# Side chains at a phage integrase interface

The starting design is a 70-residue helical minibinder that lays two helices against a phage integrase from Bacilli, possibly just one domain of that protein. All structures and binding effects here are model predictions, and experiments might show something different.

Target sequence: MEVIPETSLENHHRKIVFEMLFYTGLRIGELEALTWKHVDLKKNQITIEKTLIYKTKNDWYLSTPKTKTAYRTIGIGKKLSEKLNKWKELQGRIGNFEFVCQLDETFTSPYCFSNWLKGYAEKAGVRKIKLHSLRHSHVAMLVEQNIQPLVIKERLGHSNIQITIGTYGHLYAKSDEQIVNVLN

Starting binder: SLDFVEMFIKKQIKKGREFIEELKKNGLKDNEEARKEARKQILIFKLLKESGVYEEEIKEIIKKFEDFLN

This is the structural model for those sequences.
């Protein structure tokens, strides 16, 4: 029987959560509400259906999306899928959990993730990094790669960064010269 | 764990500095494609500024691109 130290398991848990936030652009509540039923590691896709509304460990609920665009299926990279599969294996040694980010019978508070992220930032010699900053960095990565604005918008669902996406949409638009070339 | 975020931002800062230097050296102020790319760089760095990582360097780069466009 393989024994996994508690600190090692918690480190794997924190790492997969932060990598998911950065490489998917999910909000922390969407990630915590993600179940294994909504993860397709063969197709490298996840489906976002609910979000965790967390007040205390004894006062939380799962909220459904208010708009159709918040309910969405997004692709993930092969490398992230491999890491998720490895995490599923490790999590399975502790128990049969419904939720991807579950470590026991309760949800980890978003406050805990924020505090852990702050601690990692201090160790790396950086000032501060917030959970929502991982989502913004994800969008910056997609803009840098010239991903279509509508694709980014659909991937993020309902988003507080819609003004920034709107600005990108105006920059992405083809010039009149480019349009005339297509018509010729 | 946070290395992937810091590395991405550091890489973008290096690219941004190299790009603004190239724009100056090649006199591309009136080139519309260069101006579009400069505006895109400002957007990228405004998104990355929210991280709090390398904030002063990011502010500097945004200012340099804004000056290029003016």
């Amino acid at each position: 029987m393989e024994v996994i130290p508690e600190t090692s398991l918690e480190n794997h848990h924190r790492k997969i959560v932060f990598e998911m936030l950065f490489y998917t652009g999910l909000r922390i509540g969407e990630l915590e509400a993600l179940t294994w039923k909504h993860v397709d590691l063969k197709k490298n896709q996840i489906t976002i259906e609910k979000t965790l509304i967390y007040k205390t460990k004894n006062d939380w609920y799962l909220s459904t999306p208010k708009t159709k665009t918040a309910y969405r299926t997004i692709g993930i990279g092969k490398k992230l899928s491999e890491k998720l599969n490895k995490w599923k294996e490790l999590q399975g040694r502790i128990g049969n959990f419904e939720f991807v980010c579950q470590l026991d019978e309760t949800f980890t508070s978003p406050y805990c993730f924020s505090n852990w992220l702050k601690g990692y930032a201090e160790k790396a010699g950086v000032r501060k990094i917030k959970l929502h900053s991982l989502r913004h960095s994800h969008v910056a990565m997609l803009v840098e790669q010239n991903i279509q604005p509508l694709v980014i918008k659909e991937r993020l669902g309902h988003s507080n960064i819609q003004i920034t996406i709107g600005t990108y949409g105006h920059l992405y638009a083809k010039s009149d010269e480019q349009i005339v070339n297509v018509l010729n | 764990s946070l290395d992937f975020v810091e590395m991405f931002i550091k890489k973008q800062i290096k690219k941004g500095r190299e790009f603004i230097e190239e724009l100056k050296k090649n006199g591309l102020k009136d080139n519309e494609e260069a101006r579009k790319e400069a505006r895109k760089q400002i957007l990228i760095f405004k998104l990355l500024k929210e991280s709090g990582v390398y904030e002063e360097e990011i502010k500097e780069i945004i200012k340099k691109f804004e000056d290029f466009l003016n």

On the binder's first helix, F4, V5 and F8 gather around target F22, while K15 forms a salt bridge with target E144. On the second, L43, I44, L47 and L48 cover a largely nonpolar surface that includes target V139, A140 and V143. Two binder loop residues, L2 and V53, rest near target Y120 and I129, respectively.

Each trial makes one or two swaps in the binder and is compared with the parent, the best design so far.

## The second helix and the loops

Trial 1. With S1A and L48W, the binder is expected to bind much less tightly. Residue 1 shifts from target Y120 to F18. Tryptophan keeps leucine's partners, target S137 and A140, but binder F4, F8 and K40 each lose a packing contact. The bulky ring may push the helices out of place, though the two swaps cannot be judged separately.

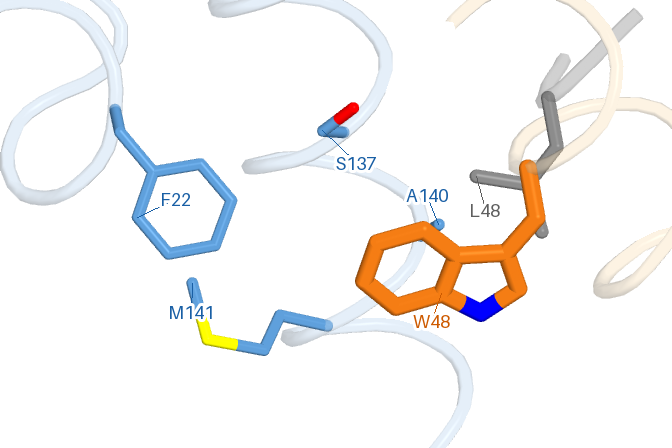
L48W near target F22, S137, A140 and M141, with the old side chain gray, the new one orange and target residues blue. Throughout, dashed lines are the polar contacts of just the one model drawn; the description keeps to bonds found in a majority of the models.

Trial 2. The predicted verdict on V53L is improved binding. Leucine packs against target V126 and I129, as valine does, but its extra carbon may fill this nonpolar patch better. Elsewhere, binder L2 reaches target F18, binder L47 reaches target H136, and binder E6 gains a hydrogen bond to target Y120. This variant becomes the parent.

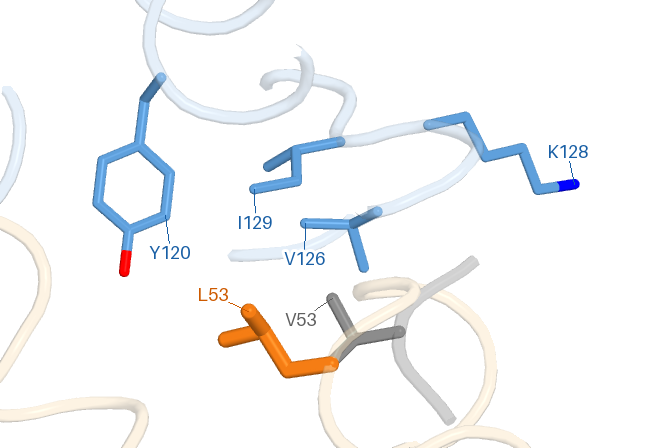
V53L with target Y120, V126, K128 and I129.

Trial 3. For L47N, the computed effect on binding is strongly unfavorable. Leucine lies against target H136, V139, A140 and T164. Asparagine hydrogen-bonds to H136 and still touches V139 and A140, but loses T164, and the new contacts of binder L2 and E6 disappear. One hydrogen bond probably cannot repay the cost of burying an amide on such a nonpolar surface.

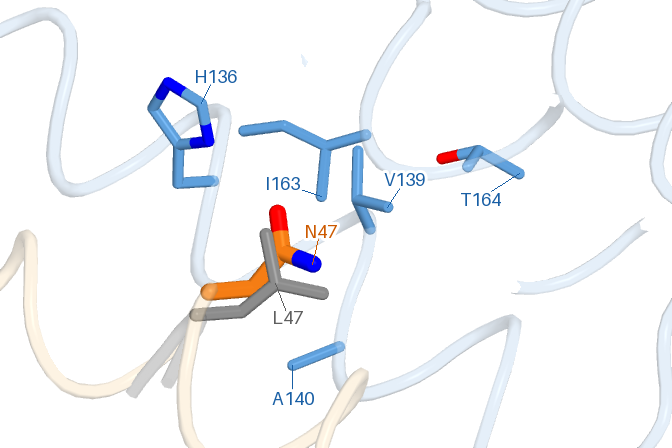
L47N among target H136, V139, A140, I163 and T164.

## Around target A140

Trial 4. The F8H variant is predicted to bind less strongly than the parent. Both rings pack against target F22 and M141, and the only contact lost is the hydrogen bond from binder E6 to target Y120. Histidine is smaller and more polar, so it likely makes a poorer partner for an aromatic ring and a methionine.

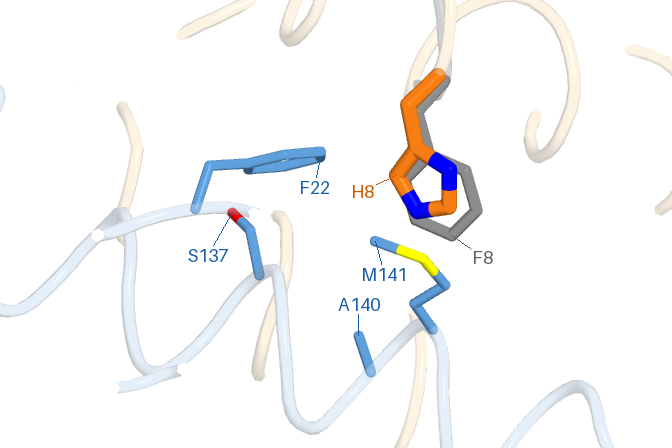
F8H beside target F22, S137, A140 and M141.

Trial 5. The modelled effect of L48Y with E50T is severely detrimental. Tyrosine keeps target A140 but loses S137. Threonine, like glutamate, packs against target H136 and bonds through its backbone to target S133. Binder F4 gains target Y23, but the binder's K15 salt bridge and E6 hydrogen bond vanish, along with the contact between its L2 and target F18. As in trial 1, a large ring at position 48 may displace the first helix, but again a second swap clouds the reading.

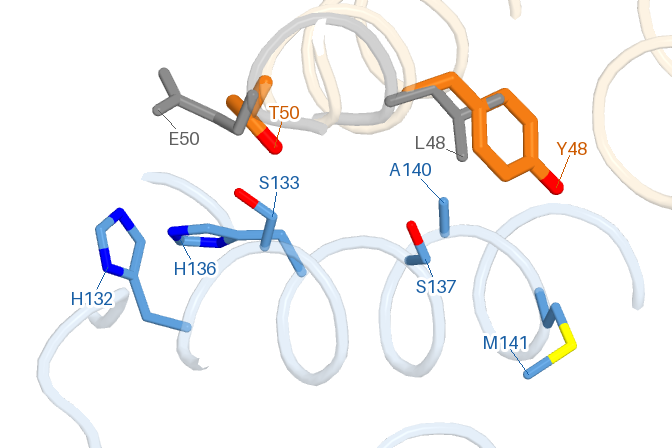
L48Y and E50T with target H132, S133, H136, S137, A140 and M141.

Trial 6. Together, I44S and L47I seem to hurt predicted binding badly. In the parent, I44 covers target V143 and E144, next to the patch under L47. The variant cannot be placed reliably on the target, so its contacts are unknown. Serine gives up nonpolar bulk and isoleucine moves the branch point toward the backbone; either could spoil the fit.

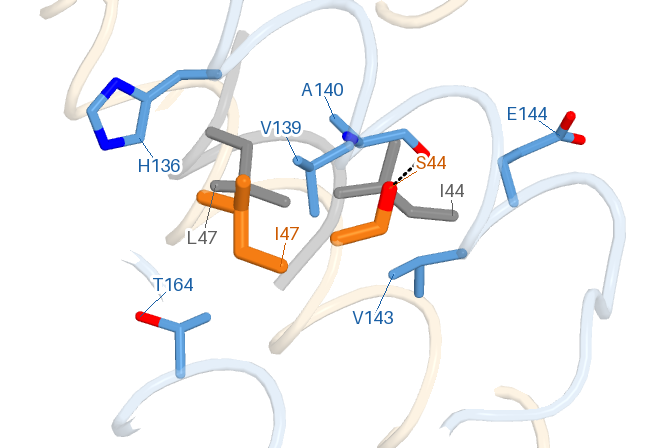
I44S and L47I with target H136, V139, A140, V143, E144 and T164.

Trial 7. With K40R and L47V, the binder is expected to bind far less tightly. The parent's K40 packs against target V143 and hydrogen-bonds to target N146, but the variant has no dependable bound position to compare. Arginine preserves the charge, whereas valine shortens a side chain already shown to be sensitive. That makes L47V the likelier cause, without proving it.

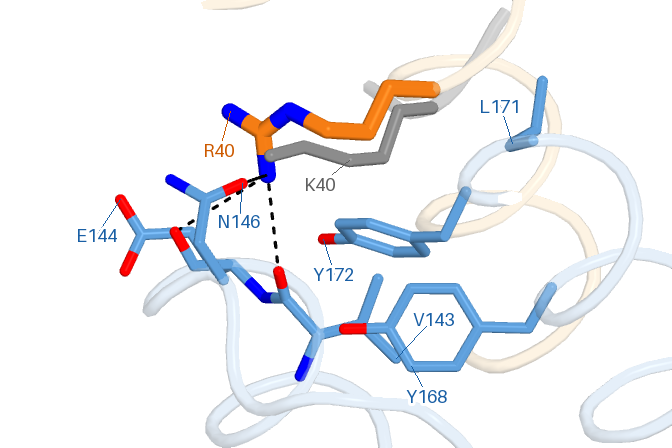
K40R near target V143, E144, N146, Y168, L171 and Y172.

## In and around the contact face

Trial 8. For Q41R, the predicted verdict is improved binding. Neither side chain keeps a steady contact with the target, and the backbone bond from binder E50 to target S133 drops out, so the contacts do not explain the gain. Q41R joins V53L in the parent.

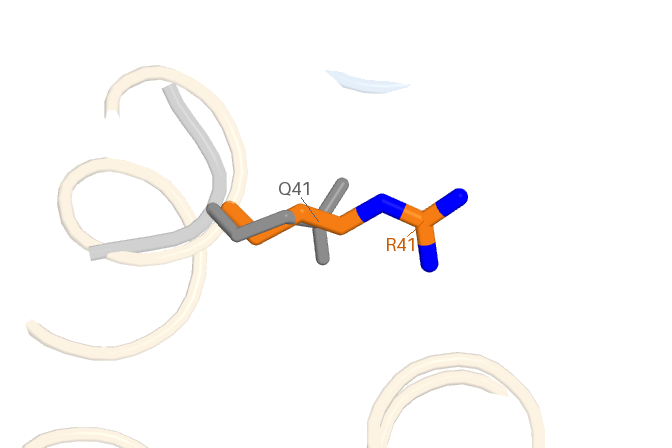
Q41R, with no target residue close enough to draw.

Trial 9. L23I has a roughly neutral computed effect. This first-helix position has no lasting hold on the target as either leucine or isoleucine. Binder K40 picks up target L171 without apparent benefit, and the parent stays as it is.

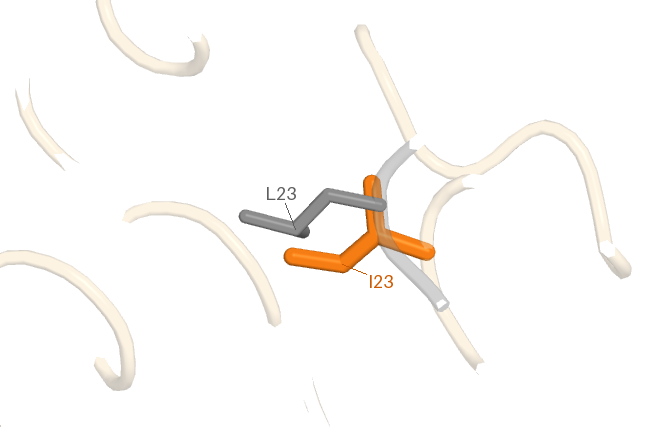
L23I, with no target residue near enough to show.

Trial 10. The variant carrying I44Y and L47T is predicted to bind much more weakly than the parent. Its placement is too uncertain to tell what becomes of the packing around target V139, A140 and V143. Tyrosine might crowd that surface, while threonine brings a shorter, more polar side chain to position 47. Neither swap can be singled out.

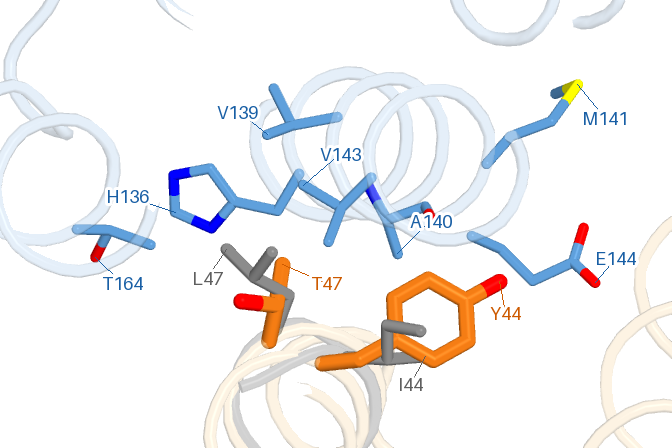
I44Y and L47T, laid onto the earlier design's pose, with target H136, V139, A140, M141, V143, E144 and T164.

Trial 11. The modelled effect of K49V is about neutral, and the swap is not kept. Neither lysine nor valine steadily touches the target. Successive helix residues point about 100 degrees apart, which is how position 49 can sit between two interface residues and take little part itself.

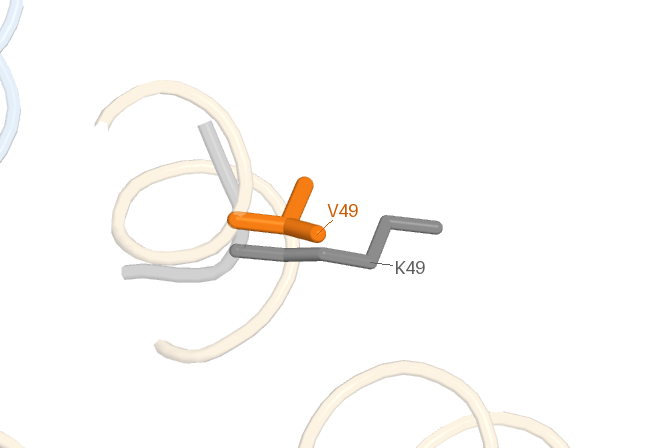
K49V, with no target residue within drawing range.

## Around target F18, F22 and S137

Trial 12. F4V seems not to matter much for predicted binding. Phenylalanine spans target F18, E19 and F22, while valine touches F22 and Y23. A small nonpolar side chain apparently serves about as well as a ring here. The parent retains F4.

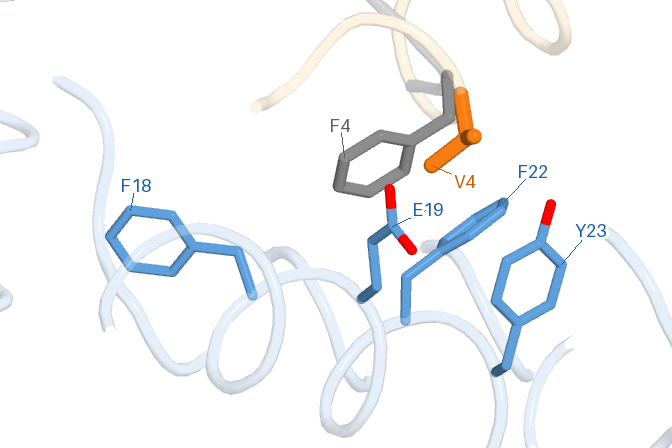
F4V facing target F18, E19, F22 and Y23.

Trial 13. With V5L and M7K, the binder is expected to bind more tightly. Residue 5 stays against target F22, residue 7 has no steady target contact before or after, and binder E50 regains its backbone bond to target S133. Leucine could pack more fully and suits a helix better than valine, while lysine may suit a position facing water. The credit cannot be divided, and both swaps enter the parent.

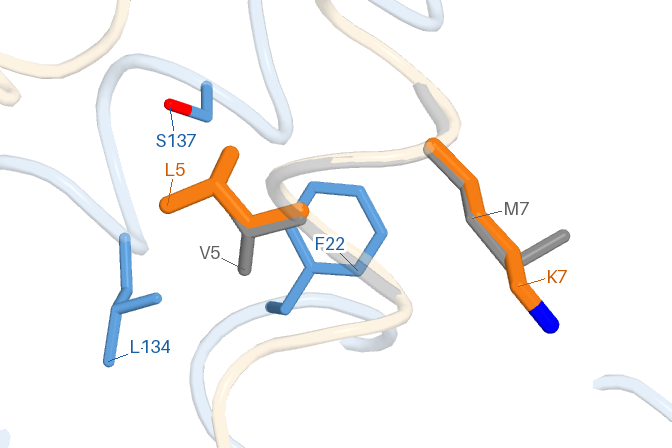
V5L and M7K with target F22, L134 and S137.

Trial 14. The predicted verdict on L48I is essentially steady binding. Leucine packs against target S137 and A140, whereas isoleucine only grazes them. Close contact here thus seems dispensable, consistent with excess bulk being the problem in trials 1 and 5. Leucine stays.

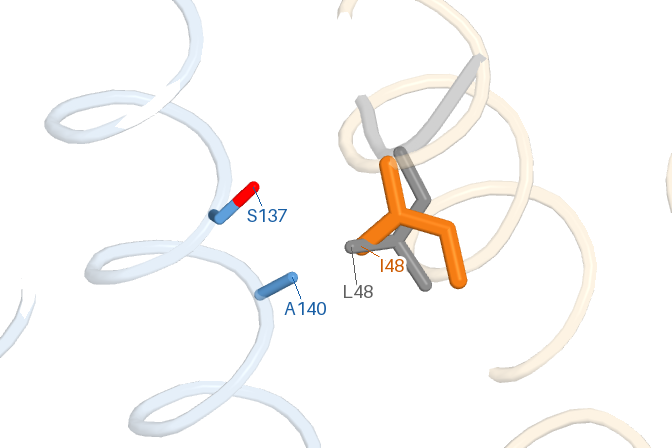
L48I opposite target S137 and A140.

Trial 15. For L2A, the computed effect is strongly unfavorable. Leucine fits among target F18, L117, Y120 and I129, but alanine reaches only Y120, and binder E50 loses its bond to target S133. Although it lies in a terminal loop, L2 appears to anchor the binder in a hydrophobic pocket that a methyl group cannot fill. The swap is dropped.

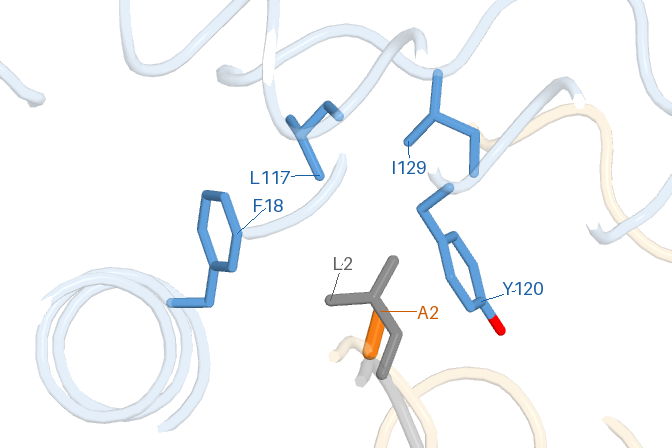
L2A among target F18, L117, Y120 and I129.

## The interface as a whole

The best design comes from trial 13 and carries V5L, M7K, Q41R and V53L. It is predicted to bind far better than the starting design, with a confidently modelled interface.

Final binder: SLDFLEKFIKKQIKKGREFIEELKKNGLKDNEEARKEARKRILIFKLLKESGLYEEEIKEIIKKFEDFLN

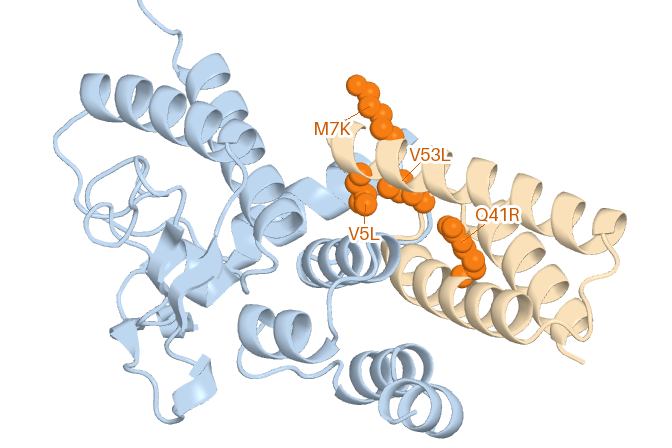
The final complex, with the target pale blue, the binder pale orange and side chains that differ from the start as orange spheres.

The predictions favor well-fitted nonpolar side chains at three binder positions in particular: leucine at 2 for the pocket of target F18, L117, Y120 and I129, leucine at 47 against target H136, V139, A140 and T164, and phenylalanine at 8 against target F22 and M141. They also prefer leucine to valine at 53, beside target V126. The pairing of L5 with K7 is favored, as is R41, for reasons the contacts leave open.

Binder position 4 accepts phenylalanine or valine, and 48 accepts leucine or isoleucine. Binder I44 is worth retaining, although it is only ever changed together with L47. Polar contacts complete the modelled interface: binder E6, K15, K40, E50 and E55 pair with target Y120, E144, N146, H136 and R127, respectively, though none is tested by a single swap.

In the binder, the predictions argue against shrinking L2, putting polar side chains at 8 or 47 and, less certainly, using β-branched residues at 47 or large aromatic rings at 48.